# Minibinder variants against a Rhodococcus DUF732 protein

The site on this Rhodococcus DUF732 domain-containing protein poses a problem of fit. It is mostly helical and rich in alanine, glycine and serine, which offer little to grip, with larger hydrophobic and charged side chains scattered among them. A 65-residue minibinder has to match both the shape and the mixed chemistry.

Target sequence: MTHIRRIRSLTALLPLTAVLLGGCSAASSEPASADGAACVDATLPNATAEELVDVLRPRGDGTADSVEQNLVDQFAAARPAQVERVEQSAVFKNVPEDGDAGFAGAVCADSRWDDITAGAVTLSPRTERAAIISAGHGYCDAYEQMLPAAVSTGSWDDWAGFTVSMVGARQSALDAAKAAGRDSATEQQALEEETRALDAARQHICPQFEN

Starting binder sequence: MTRKEAKRFYAESMINYFEKEEGVEFDEKTKKKIVDLSELYSPAQKYILVMRVDKIVTKIKKARR

The two are predicted to dock like this:
Amino acid sequence: MTHIRRIRSLTALLPLTAVLLGGCSAASSEPASADGAACVDATLPNATAEELVDVLRPRGDGTADSVEQNLVDQFAAARPAQVERVEQSAVFKNVPEDGDAGFAGAVCADSRWDDITAGAVTLSPRTERAAIISAGHGYCDAYEQMLPAAVSTGSWDDWAGFTVSMVGARQSALDAAKAAGRDSATEQQALEEETRALDAARQHICPQFEN
Amino acid sequence: MTRKEAKRFYAESMINYFEKEEGVEFDEKTKKKIVDLSELYSPAQKYILVMRVDKIVTKIKKARR
């Protein structure tokens, strides 16, 4: 039970969450495993709305019978509406030419994607790429959705403030590890990787948003 | 640290961050919900948890008016 989502209007900014709850990815067989470089392939076009929505398809944990049929059915029923919502979003409509490739290229090597690229369920290279790209779209959608409330409550009003908010838990975890005298390399890396993904998302996917 | 422990640690860090930085206090039911939800999201999807917690914070702040 892995994805996620209480509010249909909020889920328009998360192309993945209008459905319920939690998620997972495509079929167990990987049709193009010999070309594991799709994420860094600068010639690939921007992801389609279908590809972004299909990142959330229920796929289980790789064990037999791990995918609940009711989750599969709920995803299938919601998919047309989710594809339409992504297609109509200002973020998706305004992605610059090659923007998804630029984002993917900037972040593909980051270890934060290990549960996608080395997870229990094997994904095709194009599906892995779409999953990584969907995080970038997610940041842009989150900014657009959260900005009115952030302004009205005096929390933040630009991408820099949004970034501070988005990485706040990671900064807090890093500070706690240092205060406890623990090795903080993992927390430092997580903070750096998320910050890089936020910077890449604004630069490549939603450059219209104020920095 | 196990993946489950890491997700819980992240959720607890998020709770602490928002309580401190936004001047709000989550009740125990809400804290448990945040921790439970953190187990559903991959590292790439953690922004979804931030959005959900931010909405809770916004409701708390608006209710104080």
């Amino acid at each position: 039970m892995t994805h996620i989502r209480r509010i249909r209007s909020l889920t328009a900014l998360l192309p993945l969450t209008a459905v319920l709850l939690g998620g997972c990815s495509a079929a167990s067989s990987e049709p193009a495993s010999a070309d594991g470089a799709a994420c860094v392939d600068a010639t690939l076009p921007n992801a389609t709305a279908e590809e972004l929505v299909d990142v959330l398809r229920p796929r289980g944990d790789g064990t037999a019978d791990s995918v609940e049929q009711n989750l599969v059915d709920q995803f299938a029923a919601a998919r047309p509406a989710q594809v339409e919502r992504v297609e109509q979003s200002a973020v998706f409509k305004n992605v610059p030419e090659d923007g998804d490739a630029g984002f993917a290229g900037a972040v593909c090597a980051d270890s934060r994607w290990d549960d996608i690229t080395a997870g229990a369920v094997t994904l095709s290279p194009r599906t892995e790429r779409a999953a990584i790209i969907s995080a970038g779209h997610g940041y842009c959608d989150a900014y657009e959705q959260m900005l009115p409330a952030a302004v009205s409550t005096g929390s933040w009003d630009d991408w820099a403030g949004f970034t501070v908010s988005m990485v706040g838990a990671r900064q807090s975890a890093l500070d706690a590890a240092k205060a406890a005298g623990r090795d903080s390399a993992t927390e430092q890396q997580a903070l750096e990787e998320e910050t890089r993904a936020l910077d890449a998302a604004r630069q490549h996917i939603c450059p219209q948003f104020e920095n | 640290m196990t993946r489950k422990e890491a997700k819980r640690f992240y959720a607890e860090s998020m709770i602490n961050y928002f309580e401190k930085e936004e001047g709000v206090e989550f009740d125990e039911k809400t804290k448990k919900k945040i921790v439970d939800l953190s187990e559903l999201y991959s590292p790439a999807q953690k922004y979804i948890l931030v959005m959900r917690v931010d909405k809770i914070v916004t409701k708390i702040k608006k209710a104080r008016r």

All structures and binding effects described here are computed, and none has been measured. Each mutant is made from the current lead, the best binder up to that point, and compared with it.

## 1. Ala6→Arg

Ala6 lies in helix 1 of the starting binder, which cannot be placed reliably on the target. As a result of Ala6→Arg, predicted affinity increases greatly. Arg6 forms a salt bridge with target Asp115, probably supplying an anchor that alanine cannot. This mutant becomes the current lead.

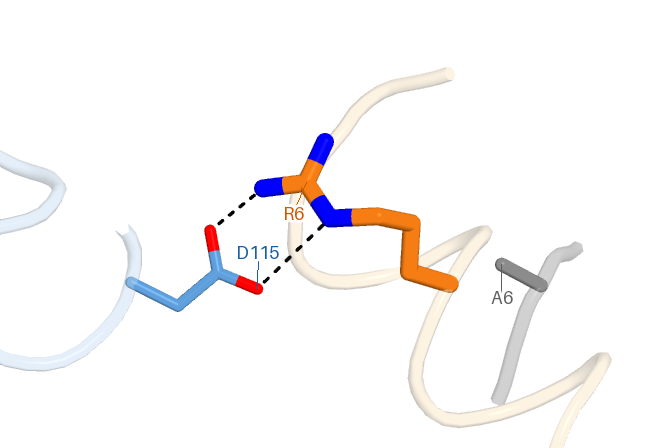
Ala6→Arg beside target Asp115, with the old side chain gray, the new one orange and target residues blue. The close-ups each come from a single predicted structure, whose polar contacts are dashed; the description keeps to bonds found in a majority of the models.

## 2. Tyr17→Phe

Binder Tyr17, in helix 1, rests on target Gly168. Removing its hydroxyl leaves predicted binding about as it is. In a shifted pose, Phe17 contacts target Ser165 and Gly168, and binder Ser13 gains a backbone hydrogen bond to target Ser172. The ring seems to matter more than the hydroxyl. The lead keeps tyrosine.

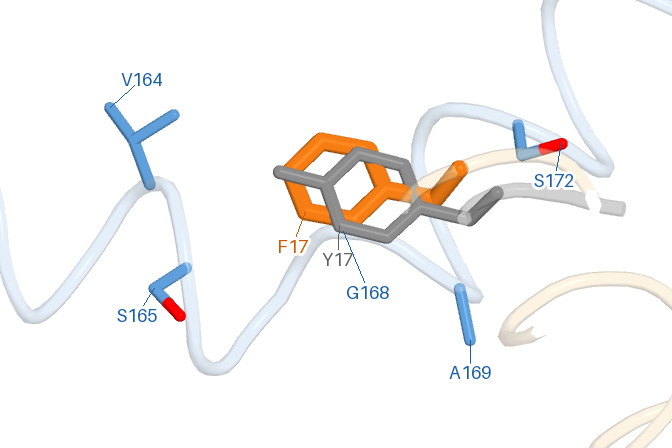
Tyr17→Phe with target Ser165, Gly168 and Ser172.

## 3. Tyr47→Phe

Binder Tyr47, in helix 3, lies against target Gly138 and Tyr139. In this binder, Tyr47→Phe sharply reduces predicted binding. No dependable complex emerges. The hydroxyl appears important, although the packing contacts do not explain why.

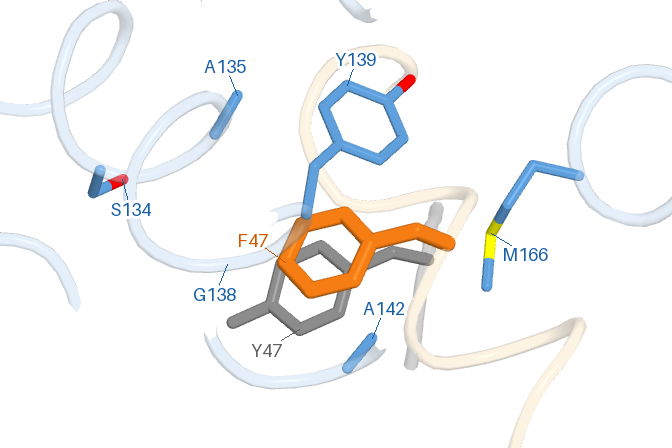
Tyr47→Phe overlaid on the lead's pose, with target Gly138 and Tyr139.

## 4. Val50→Met

Val50, also in binder helix 3, touches target Met166. Val50→Met likely makes the design a much looser binder than the current lead. Its position on the target becomes uncertain, perhaps because the longer methionine overfills a space suited to compact valine.

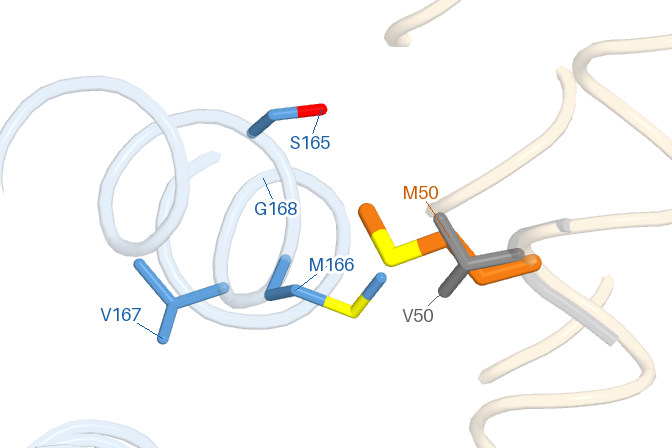
Val50→Met overlaid on the lead's pose, near target Ser165 and Met166.

## 5. Gln45→Arg

Gln45 sits in the binder loop before helix 3 and contacts target Leu56. With Gln45→Arg, computed affinity falls steeply. The mutant has no well-defined binding mode. A longer, charged side chain may be hard to accommodate against leucine.

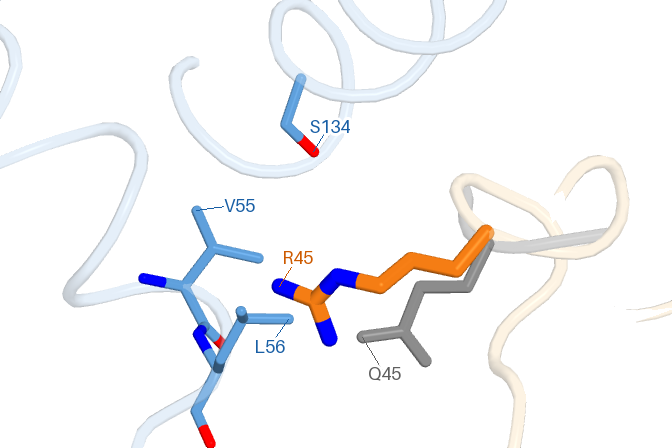
Gln45→Arg overlaid on the lead's pose, with target Val55, Leu56 and Ser134.

## 6. Gln45→Phe

The same glutamine, next to target Leu56, now becomes aromatic. The predicted effect is to weaken binding, though less than with arginine. The binder moves, bringing Phe45 onto target Ala135. Binder Phe9, Ser13 and Ala44 pick up target Ala176, Ala173 and Trp113, respectively. However, binder Arg6 loses its salt bridge, and binder Ser13 and Pro43 leave target Ala169 and Trp113. Both replacements are larger than glutamine, which suggests limited room here. Gln45 stays.

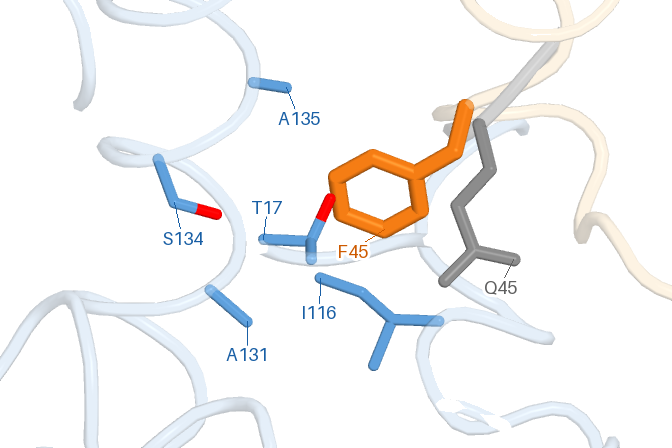
Gln45→Phe with the lead overlaid on the new pose, near target Ala131, Ser134 and Ala135.

## 7. Ser13→Met

Ser13, in binder helix 1, sits against target Ala169. Ser13→Met greatly reduces modelled binding. The mutant cannot be placed with confidence, possibly because the helices approach too closely to admit methionine.

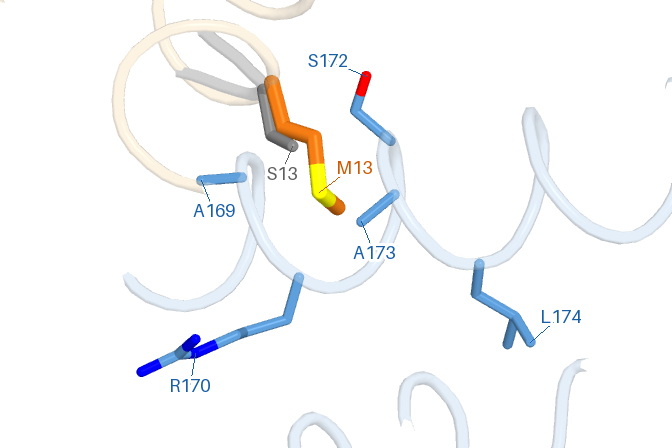
Ser13→Met overlaid on the lead's pose, with target Ala169, Ser172 and Ala173.

## 8. Tyr10→Lys

Tyr10, a turn earlier in that binder helix, covers target Ala169 and Arg170. Tyr10→Lys is expected to give a far looser binder. No reliable arrangement remains. Lysine gives up the flat ring and would bring positive charge near target Arg170, and either change could be responsible.

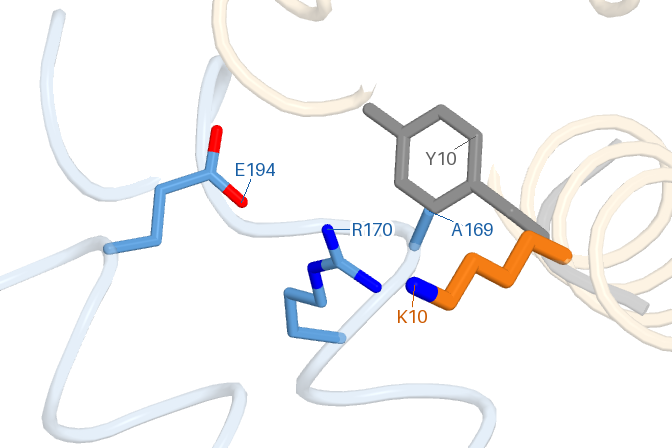
Tyr10→Lys overlaid on the lead's pose, with target Ala169, Arg170 and Glu194.

## 9. Met14→Leu

Binder Met14 also meets target Ala169 from helix 1. As a result of Met14→Leu, predicted affinity increases. Leu14 keeps that contact, while the pose adjusts and binder Ser13 gains a backbone hydrogen bond to target Ser172. The shorter, less flexible leucine may seat the helix better. The same bond appears with Tyr17→Phe without a predicted gain, so it is unlikely to be the whole explanation. Leu14 joins Arg6 in the current lead.

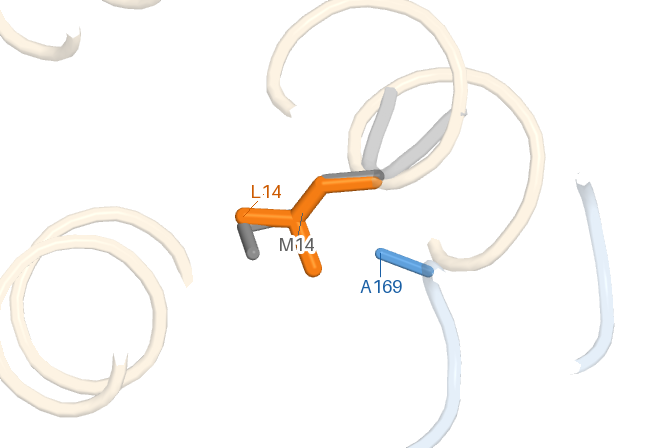
Met14→Leu with the earlier binder overlaid on the new pose, beside target Ala169.

## 10. Ile48→Tyr

Ile48, in binder helix 3, only grazes target Val19. The computed effect of Ile48→Tyr is to weaken binding severely. The complex becomes poorly defined. So faint a contact does not explain this, though the bulky ring might disturb the binder's own packing.

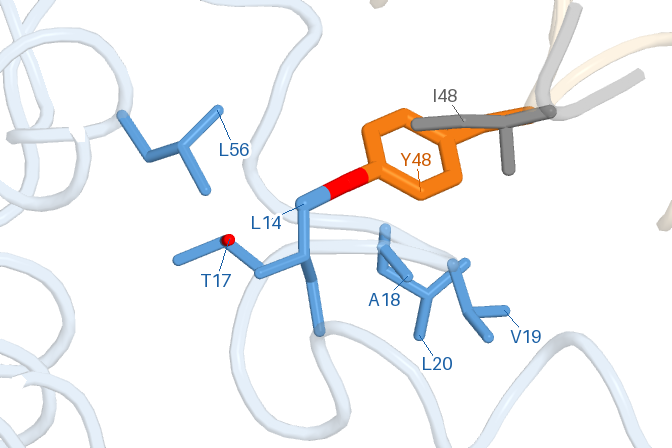
Ile48→Tyr with target Val19, Leu20 and Leu56.

## 11. Arg6→Trp

Binder Arg6 pairs with target Asp115 from helix 1. In this binder, Arg6→Trp cuts predicted binding drastically. As with alanine here, there is no trustworthy placement. Neither a small nor a large neutral residue substitutes, which points to charge as the useful property.

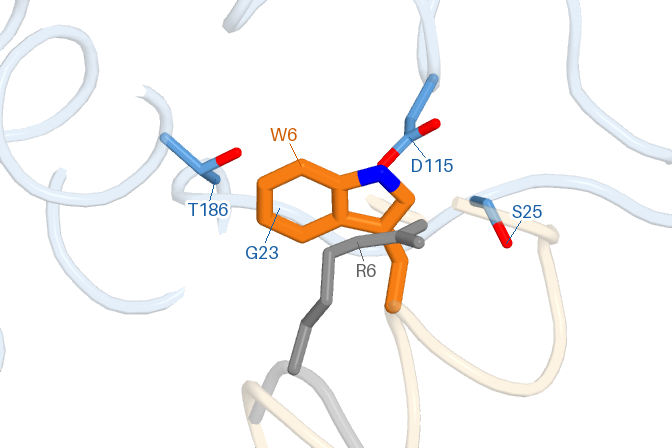
Arg6→Trp with target Gly23, Ser25, Asp115 and Thr186.

## 12. Leu40→Arg

Leu40, in binder helix 2, shares a backbone-to-backbone hydrogen bond with target Gly23. Leu40→Arg is predicted to make a much looser binder. The pose changes, with Arg40 only brushing target Val19 and binder Arg3 gaining a salt bridge to target Asp115. Leucine may help hold the neighbouring loop in position, and the added charge pair apparently cannot compensate.

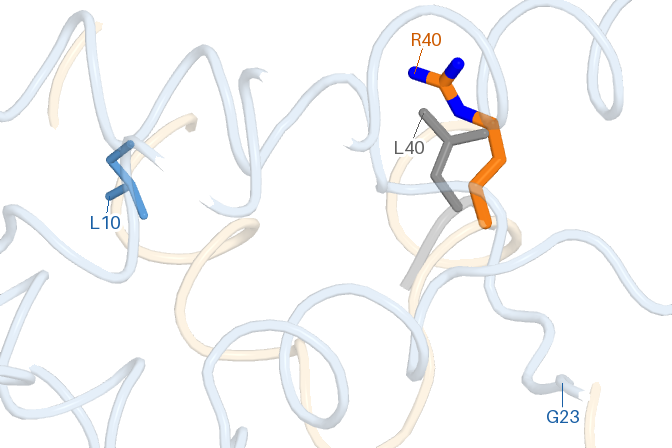
Leu40→Arg with target Leu10 and Gly23.

## 13. Tyr41→Gln

Tyr41, in the binder loop, has no persistent contact with the target. Following Tyr41→Gln, modelled affinity drops sharply. The mutant finds no convincing pose. Interface contacts offer no explanation, but the ring may support the loop from within.

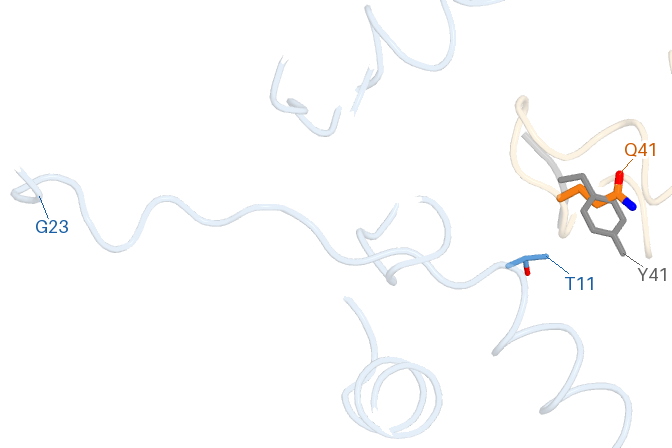
Tyr41→Gln with target Thr11 and Gly23.

## 14. Asp54→Leu

Asp54, in binder helix 3, leans on target Met146. Swapping it for leucine weakens predicted binding by a wide margin. The binding mode is left unresolved, even though leucine looks a natural partner for methionine. The contacts do not reveal why.

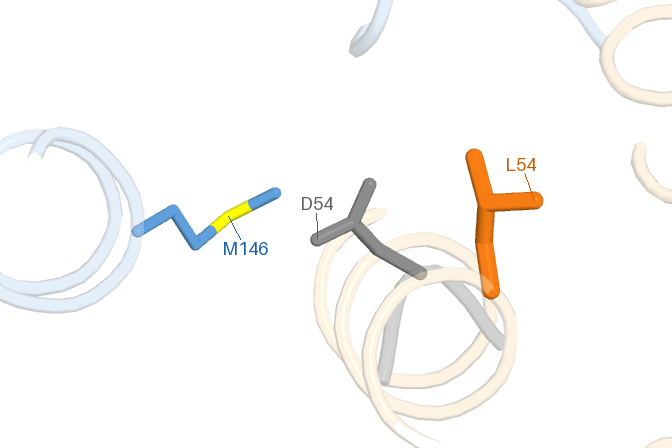
Asp54→Leu overlaid on the lead's pose, beside target Met146.

## 15. Ala44→Phe

Ala44, in the binder loop, lightly touches target Trp113, Ile116, Ala131 and Ala135. In this binder, Ala44→Phe boosts predicted binding. The pose shifts and Phe44 nestles against target Val55, Ile116 and Ala131. The ring probably fills a hydrophobic hollow that a methyl group leaves mostly empty. Phe44 is carried forward with Arg6 and Leu14.

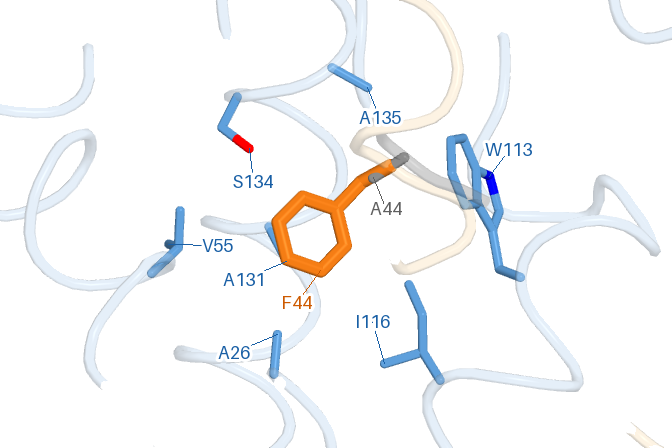
Ala44→Phe among target Val55, Trp113, Ile116 and Ala131.

## 16. Lys55→Tyr

Lys55, in binder helix 3, makes no lasting target contact. Lys55→Tyr is expected to leave the binder far looser than the current lead. Tyr55 reaches target Leu14 in an altered pose. That contact lies outside the main site and may draw the binder away from a better fit.

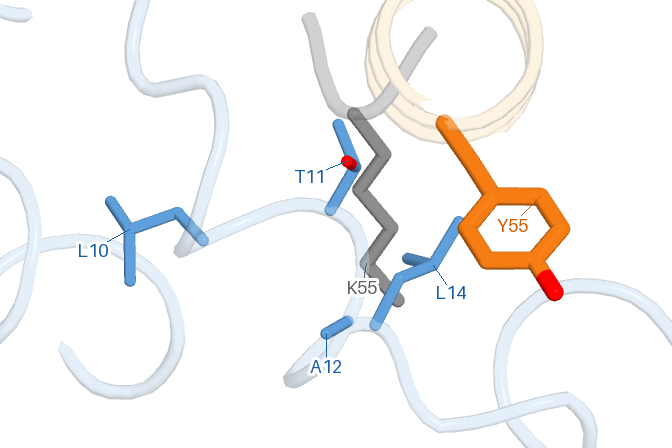
Lys55→Tyr with target Leu10, Thr11, Ala12 and Leu14.

## The best design and what the target wants

The best design combines Ala6→Arg, Met14→Leu and Ala44→Phe. It has a confidently modelled interface and is predicted to bind far better than the starting binder.

Final binder sequence: MTRKERKRFYAESLINYFEKEEGVEFDEKTKKKIVDLSELYSPFQKYILVMRVDKIVTKIKKARR

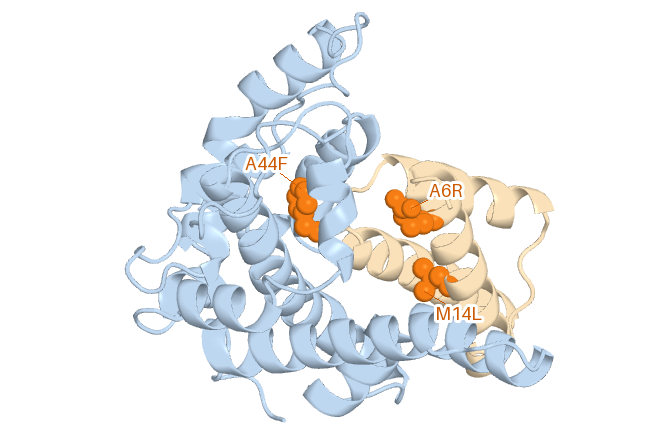
The whole final complex, with the target pale blue, the binder pale orange and the side chains that differ from the start as orange spheres.

In binder helix 1, the predictions favor a positive charge at position 6, paired with target Asp115, which binder Arg3 also touches. The rest of this helix lies along the target stretch from Gly168 to Ala173. It is best served by an aromatic residue at 10, a small serine at 13, leucine at 14 and either tyrosine or phenylalanine at 17. Binder Phe9 adds packing against target Ala173.

In the binder loop, the predictions favor a large hydrophobic ring at 44, facing target Val55, Ile116 and Ala131. On either side, binder Pro43 meets target Trp113, Asp115 and Ile116, and binder Gln45 meets target Leu56. In helix 3, they favor keeping Tyr47 with its hydroxyl, compact Val50 and Asp54. Binder Met51 lies across target Ala142, Gln145 and Met146, while binder Lys46 sits near target Arg170, a possible repulsion that remains untested.

The predictions argue against larger side chains at binder positions 13, 45, 48 and 50, neutral ones at 6 and lysine at 10. They also favor leaving binder Leu40, Tyr41 and Lys55 alone, since a residue can matter even when it has little contact with the target.